Nanobody variants against Chryseobacterium ParE

The target was the plasmid stabilization system protein ParE from Chryseobacterium.

Target sequence: MKKVVWSVKAQKNYRDNLLYLKEFWTKKEIKKFMKAVDTAVVNISQNPYIGSAYEENIHYRKYLIVEQIYLYYRLTEKDEILLASFWNNYQNPEKLKKFLP

Starting nanobody, numbered sequentially along the chain: EVQLVESGGGLVQPGGSLRLSCAASGFIFSNYGMSWVRQAPGKGLEWIGRIDSGGSTNYNPSLKSLVTISRDNSKNTLYLQMNSLRAEDTATYYCARDILLSPGVVYPDLDFLFYWGQGTTVTVSS

Folding the sequences together gives this model.
């Protein structure tokens, strides 16, 4: 398993998504999202290529968490997994390119 | 599957000390913050404190002098050291996975603690 590092932005995105979901989703749905994130992190740590390549920047890969929310990540030069951002695909895709670290 | 199992509870005399443990599995323990919460009989939940993935702690101001939270990431284990225990410290003690992943932003909101252990009971009595 590779070491997983959460970027400051990914940590903020995760917290912001939970705050947003708390207003609109049940606790059951929020727990499902958190479980999906846990599963994604384990799967990516075991196989960094499991996600799809991000066409706008091939150094990044994306992994579907729930419906329209993707986790963007990359493999660093230290052979570690950098979690870069959580992104809702209904948002402007041009902003995503600038949002990735 | 996320699992949290507390242990180390029991009967202790006033003034005594006790260390509780929380064994974690089903997630990458070192990536997550952890919290301790307690519930005295017939009372609501009381947040004790948290420790982030890097080892920095934040405590409930009313309990700060009585407790110390630590973690051993190599053993996937969270600890709560309690000293100078009093009868009012009688409670069920829970560990919970926290959303605080890095230092800086503190969310003492129990609504974000979705994964809890079953609890371990501490009774402080003569």
């Amino acid at each position: 398993m590779k070491k997983v590092v959460w970027s400051v932005k990914a940590q903020k995105n995760y917290r912001d998504n939970l705050l947003y979901l708390k207003e609109f989703w049940t606790k059951k749905e929020i727990k499902k999202f958190m479980k999906a994130v846990d599963t994604a992190v384990v799967n990516i740590s075991q196989n960094p290529y499991i996600g799809s390549a991000y066409e706008e920047n091939i150094h990044y890969r994306k992994y579907l968490i729930v419906e329209q929310i993707y986790l963007y990540y990359r493999l660093t030069e230290k052979d570690e997994i950098l979690l870069a951002s959580f992104w809702n695909n209904y948002q402007n895709p041009e902003k995503l390119k600038k949002f990735l670290p | 599957e996320v699992q949290l199992v507390e242990s180390g509870g029991g009967l202790v005399q006033p003034g005594g000390s006790l260390r509780l443990s929380c064994a974690a599995s089903g997630f990458i323990f070192s990536n997550y913050g952890m919290s301790w919460v307690r519930q005295a009989p017939g009372k609501g939940l009381e947040w004790i404190g948290r420790i982030d993935s890097g080892g920095s702690t934040n405590y409930n101001p009313s309990l700060k002098s009585l407790v110390t939270i630590s973690r051993d990431n190599s053993k996937n284990t969270l600890y709560l050291q309690m000293n100078s225990l009093r009868a009012e410290d009688t409670a069920t003690y829970y560990c919970a996975r926290d959303i605080l992943l890095s230092p800086g932003v503190v969310y003492p909101d129990l609504d974000f603690l979705f994964y809890w252990g079953q609890g371990t009971t501490v009774t402080v009595s003569s």

All structures and effects on binding were computational predictions, not measurements.

The first variant made the binder edits p.Leu101Ala, p.Asp111Pro and p.Tyr115Arg in CDR3. Leu101 had rested on target Trp6 and Gln11, Asp111 had formed a salt bridge with target Lys22, and Tyr115 had lain against target Lys31 and Met34. It ranked lower than the start. No reliable pose emerged, so lost packing and the lost charge pair were only possible causes.

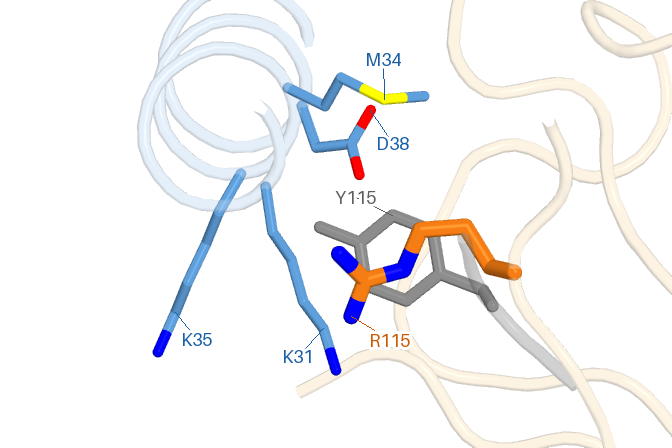
Binder edit p.Tyr115Arg laid onto the earlier pose, with the old side chain gray, the new one orange, and target Lys31, Met34, Lys35 and Asp38 blue. Only one of the repeated predictions is pictured each time, with dashes for its possible hydrogen bonds; the description keeps to bonds found in a majority of the models.

The CDR3 edits p.Ser102Asn and p.Tyr115Val replaced a serine that grazed target Gln11 and Arg15 and the tyrosine on target Lys31 and Met34. Predicted binding was essentially unchanged, and the start was retained. Binder Asn102 made no lasting contact and Val115 only brushed target Met34, suggesting that the tyrosine ring was dispensable.

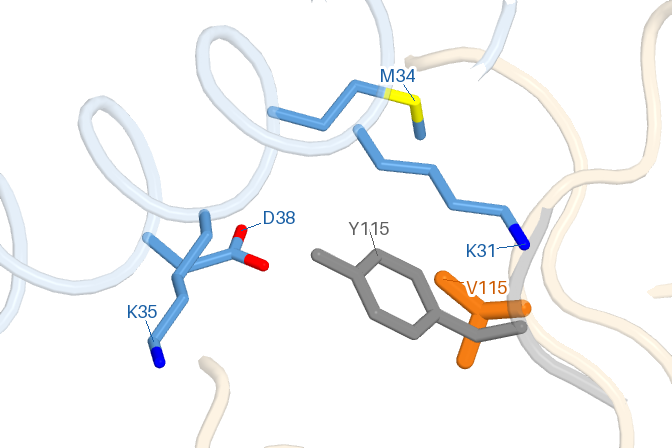
Binder edit p.Tyr115Val beside target Lys31, Met34, Lys35 and Asp38.

Another CDR3 variant combined p.Ile99Gln, p.Tyr107Glu and p.Tyr115Val. Ile99 had touched target Leu18, Tyr107 had no regular partner, and Tyr115 had met target Lys31 and Met34. The predicted effect was negative, and the binder could not be placed with confidence. Since Val115 had been tolerated before, the other edits were likelier causes.

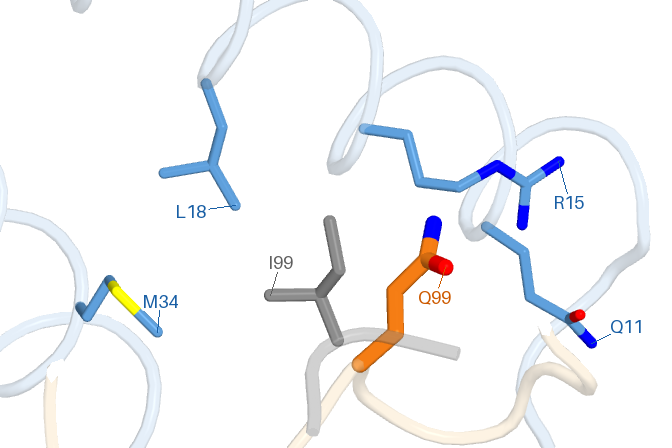
Binder edit p.Ile99Gln laid onto the earlier pose, near target Gln11, Arg15, Leu18 and Met34.

In CDR1, p.Tyr32Arg replaced a tyrosine that hydrogen-bonded to target Asp38. Predicted binding was reduced, with no dependable pose. Although arginine can pair with aspartate, this site probably suited the shape and reach of the rigid phenol ring.

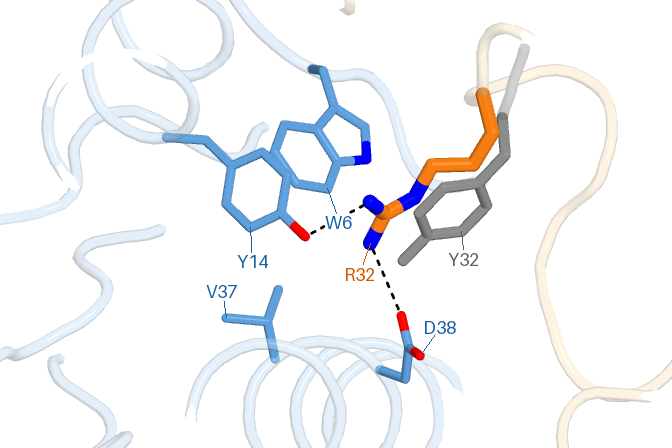
Binder edit p.Tyr32Arg with target Trp6, Tyr14, Val37 and Asp38.

Next came p.Ile28Leu in CDR1 with p.Leu100Trp and p.Phe114Tyr in CDR3. Ile28 had skimmed target Val4 and Val41, Leu100 had no stable contact, and Phe114 had lain on target Lys27, Ile30 and Met34. This variant ranked higher and became the best design so far.

Binder Leu28 settled against both valines, and Tyr114 added target Lys31. Binder Trp100 covered target Trp6, Gln11 and Tyr14 and made a backbone hydrogen bond with target Arg15, while binder Leu101 left target Gln11. The broad indole plausibly buried more aromatic surface, but no edit was tested alone.

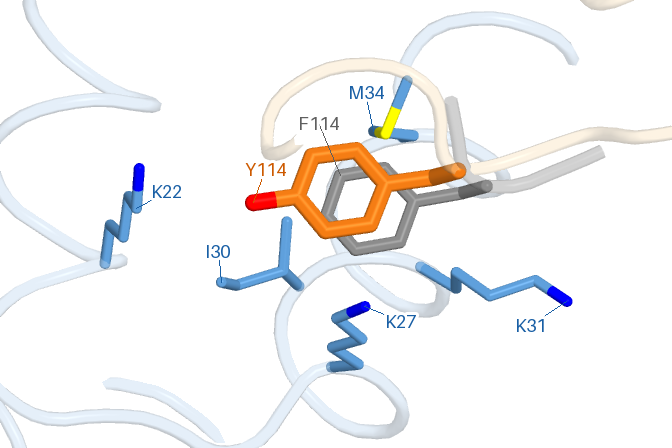
Binder edit p.Phe114Tyr among target Lys22, Lys27, Ile30, Lys31 and Met34.

On that background, p.Ile99Glu put a charge in place of the CDR3 isoleucine touching target Leu18. The predicted effect was negative. Glu99 hydrogen-bonded to target Tyr14 and contacted target Leu18 and Met34, but binder Trp100 lost target Tyr14, and binder Ser102 lost a hydrogen bond to target Arg15. Those losses, or the cost of stripping water from a carboxylate, may have outweighed the gain in this setting.

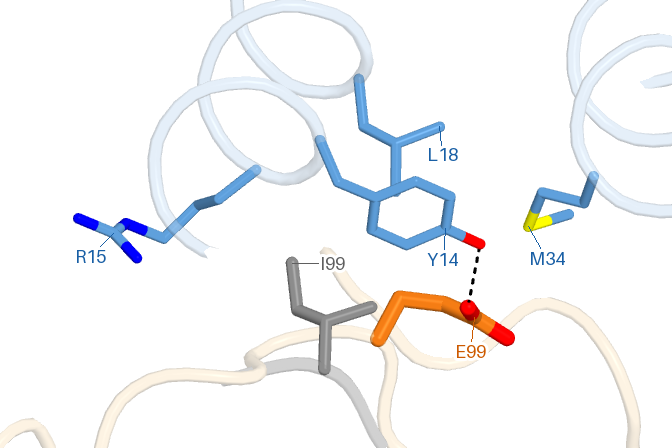
Binder edit p.Ile99Glu with target Tyr14, Arg15, Leu18 and Met34.

The edit p.Phe112Trp enlarged a CDR3 ring lying on target Leu19 and Lys22. The variant ranked about level with the best design so far and was not kept. Trp112 lay on target Leu18 and Leu19, apparently an even trade.

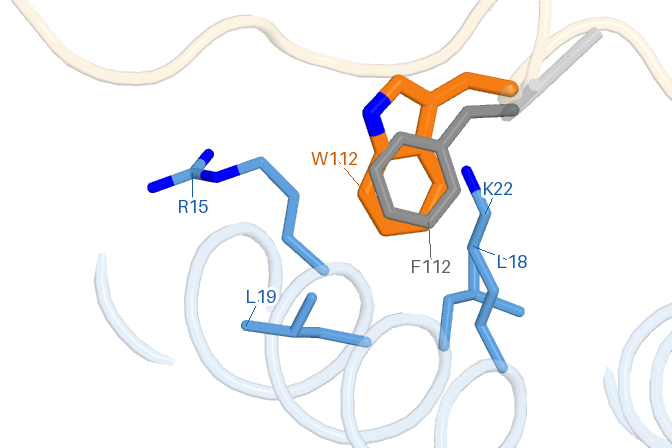
Binder edit p.Phe112Trp beside target Arg15, Leu18, Leu19 and Lys22.

The edits p.Tyr32His, p.Trp100Phe and p.Leu101Asp spanned CDR1 and CDR3. Tyr32 had bonded to target Asp38, Trp100 had engaged target Trp6, Gln11, Tyr14 and Arg15, and Leu101 had grazed that arginine. Predicted binding was reduced. His32 scarcely reached target Asp38, and binder Phe100 and Asn31 both lacked contact with target Trp6. The smaller rings may have given up more than new hydrogen bonds from binder Asp101 and Ser102 to target Gln11 returned.

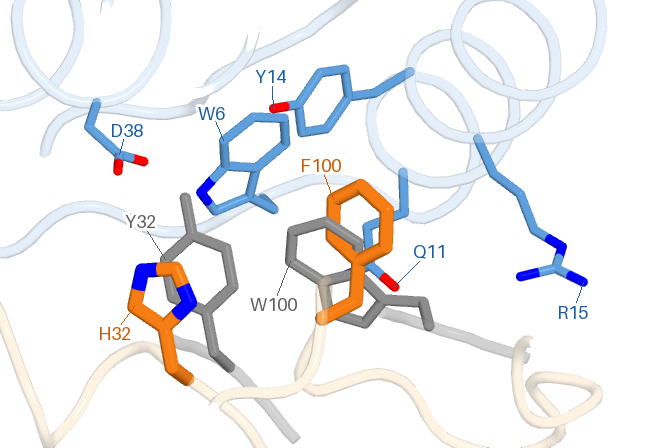
Binder edits p.Trp100Phe and p.Tyr32His with target Trp6, Gln11, Tyr14, Arg15 and Asp38.

A further variant joined p.Leu28Phe in CDR1 to p.Ile99Leu and p.Asp111Lys in CDR3. Leu28 had contacted target Val4 and Val41, Ile99 target Leu18, and Asp111 target Lys22. It ranked far lower and gave no trustworthy pose. Crowding at the valines or repulsion between lysines was conceivable, but the causes could not be separated.

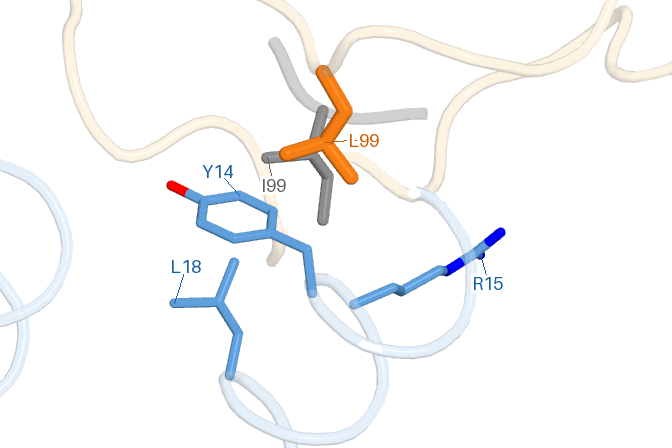
Binder edit p.Ile99Leu near target Tyr14, Arg15 and Leu18.

The CDR1 edit p.Asn31Ser shortened a residue that hydrogen-bonded to the backbone of target Val4 and both bonded to and leaned on target Trp6. Predicted binding improved, and the edit was carried forward. Ser31 sat against target Val4 and made a backbone hydrogen bond with target Trp6. Binder Tyr32 gained target Trp6 and binder Ile99 gained target Tyr14 and Arg15, although binder Tyr114 lost packing on target Lys27 and Lys31. The smaller residue perhaps let its neighbours seat more closely.

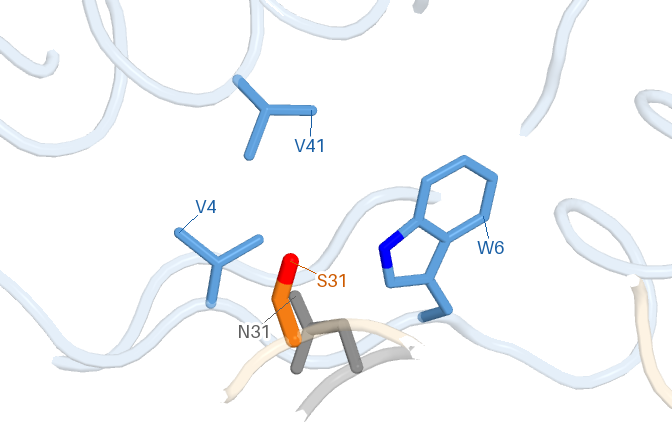
Binder edit p.Asn31Ser with target Val4, Trp6 and Val41.

Then p.Ser31Leu in CDR1 was combined with p.Ile99Trp and p.Trp100Leu in CDR3. Ser31 had met target Val4 and Trp6; Ile99, target Tyr14, Arg15 and Leu18; and Trp100, target Trp6, Gln11 and Tyr14. The predicted effect was strongly negative. Leu31 lacked the backbone hydrogen bond, Trp99 touched only target Leu18, and Leu100 missed target Tyr14. Where the bulk sat seemed to matter more than how much there was.

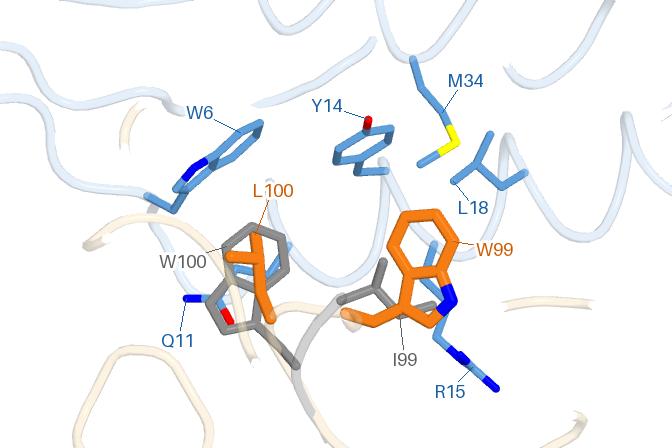
Binder edits p.Ile99Trp and p.Trp100Leu among target Trp6, Gln11, Tyr14, Arg15, Leu18 and Met34.

At the base of CDR3, p.Arg97Phe replaced the arginine salt-bridged to target Asp38. Predicted binding was greatly reduced, and the pose became uncertain. This single edit pointed to the charge pair as an anchor, though an effect on loop shape was also possible.

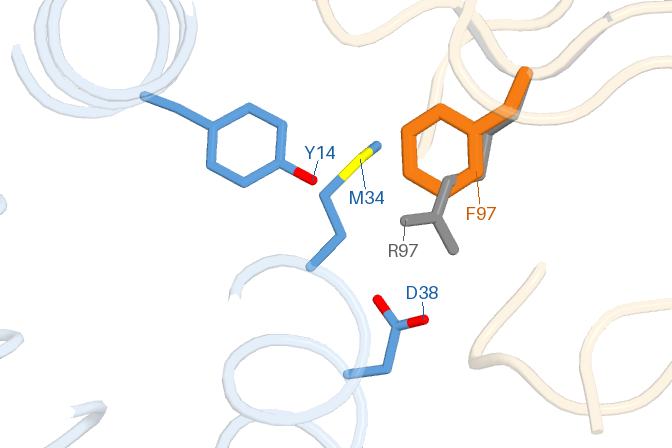
Binder edit p.Arg97Phe laid onto the earlier pose, with target Tyr14, Met34 and Asp38.

Another variant carried p.Ser31Trp in CDR1 with p.Trp100Asn and p.Ser102Asp in CDR3. Ser31 had contacted target Val4 and Trp6, Trp100 had covered target Trp6, Gln11 and Tyr14, and Ser102 had hydrogen-bonded to target Arg15. It ranked much lower. Trp31 reached target Trp6 and Gln11, and Asp102 formed a salt bridge with target Arg15, but Asn100 made only a backbone hydrogen bond with that arginine. Binder Leu28, Tyr32 and Ile99 also lost packing, which the new contacts probably could not repay.

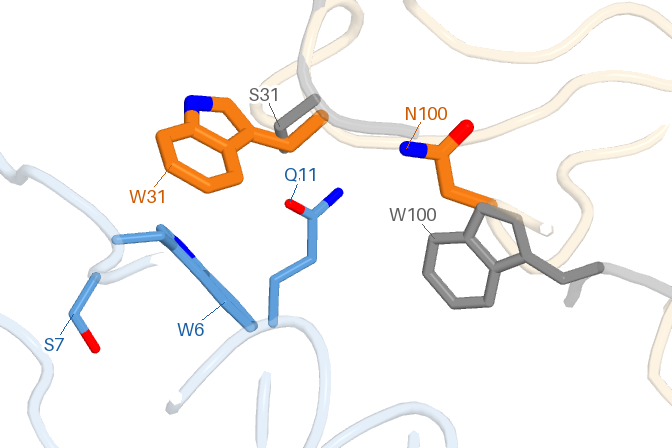
Binder edits p.Ser31Trp and p.Trp100Asn, with the old binder laid onto the new pose, near target Trp6, Ser7 and Gln11.

The edit p.Ser53Phe changed a CDR2 serine with no consistent partner, and p.Ser102Gly accompanied it at the CDR3 serine bonded to target Arg15. The predicted effect was positive, and both were kept. Phe53 lay on target Val5, Trp6 and Gln11, while Gly102 made a backbone hydrogen bond with target Gln11. Binder Trp100 and Leu101 gained packing as Ile99 lost some. The ring likely drew CDR2 into the interface and glycine may have relaxed CDR3, but their shares were unresolved.

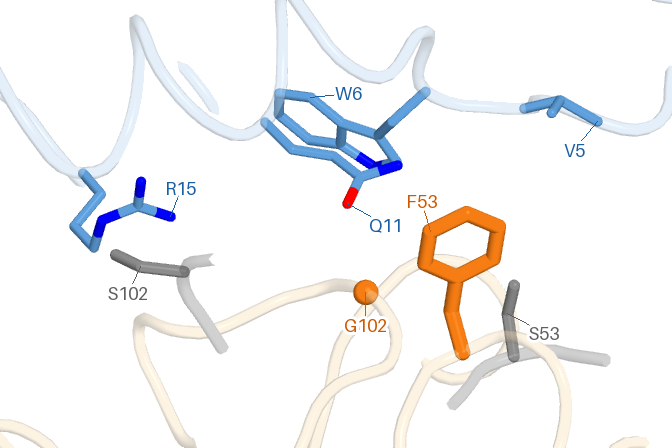
Binder edits p.Ser53Phe and p.Ser102Gly with target Val5, Trp6, Gln11 and Arg15.

The reversions p.Leu28Ile in CDR1 and p.Phe53Ser in CDR2 came with p.Ile99Gln in CDR3. Leu28 had touched target Val4 and Val41; Phe53, target Val5, Trp6 and Gln11; and Ile99, target Leu18. Predicted binding was sharply reduced. With no credible pose to inspect, loss of nonpolar packing remained a guess.

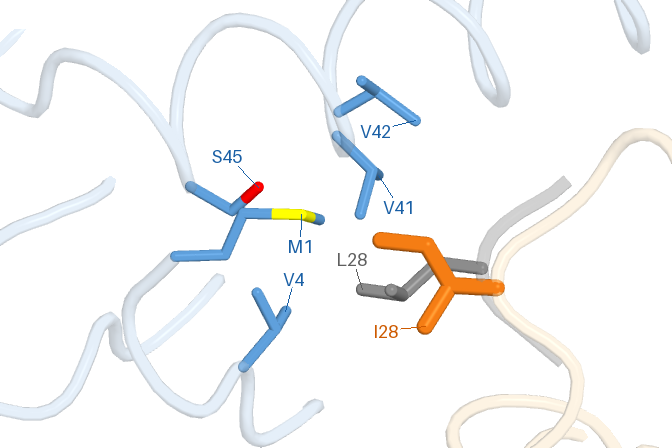
Binder edit p.Leu28Ile beside target Met1, Val4, Val41, Val42 and Ser45.

The next variant put p.Asn58Asp in CDR2 together with p.Ile99Glu and p.Asp109Asn in CDR3. Ile99 had rested on target Leu18, while Asn58 and Asp109 had no persistent target contact. It ranked higher, and all three edits were kept.

Glu99 again hydrogen-bonded to target Tyr14 and touched target Leu18 and Met34, whereas the other edited residues still had no regular partner. Binder Trp100 gained a backbone hydrogen bond with target Arg15, and binder Phe112 traded target Lys22 for Arg15. Because p.Ile99Glu alone had ranked lower earlier, the difference presumably lay in the accompanying or intervening edits; the contacts did not settle which.

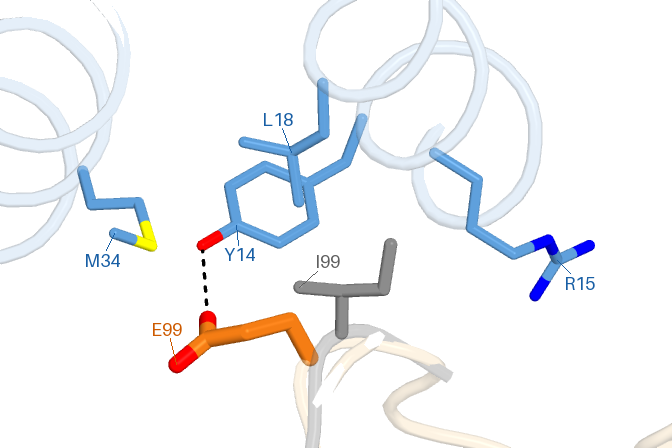
Binder edit p.Ile99Glu among target Tyr14, Arg15, Leu18 and Met34.

That variant was the overall best, ranking far higher than the start with a confidently predicted interface. It carried p.Ile28Leu, p.Asn31Ser, p.Ser53Phe, p.Asn58Asp, p.Ile99Glu, p.Leu100Trp, p.Ser102Gly, p.Asp109Asn and p.Phe114Tyr.

Final sequence: EVQLVESGGGLVQPGGSLRLSCAASGFLFSSYGMSWVRQAPGKGLEWIGRIDFGGSTDYNPSLKSLVTISRDNSKNTLYLQMNSLRAEDTATYYCARDEWLGPGVVYPNLDFLYYWGQGTTVTVSS

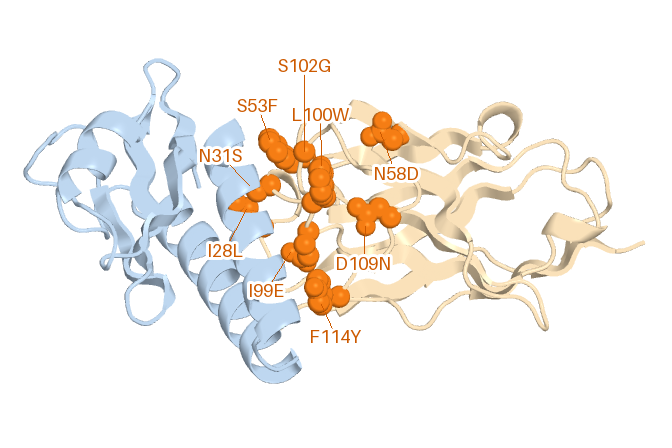
The whole final complex, with the target pale blue, the binder pale orange and side chains differing from the start as orange spheres.

Overall, the predictions favored a binder that held target Asp38 with arginine at binder position 97 and tyrosine at 32. They favored aromatic and nonpolar residues (binder Phe53, Trp100 and Leu101) over target Trp6, Gln11, Tyr14 and Arg15, with a small serine at binder position 31 and leucine at 28 against target Val4 and Val41. Rings at binder positions 112 and 114 covered target Leu18 and Leu19 and target Ile30 and Met34, respectively. Binder position 99 suited isoleucine or glutamate depending on context, while 112 tolerated tryptophan and 115 valine.

The predictions argued most directly against the replacements tried at binder Arg97 and Tyr32. They also disfavored variants with bulk at binder position 31, a smaller residue in place of Trp100, or loss of the Asp111 carboxylate facing target Lys22, although those edits were only tried alongside others.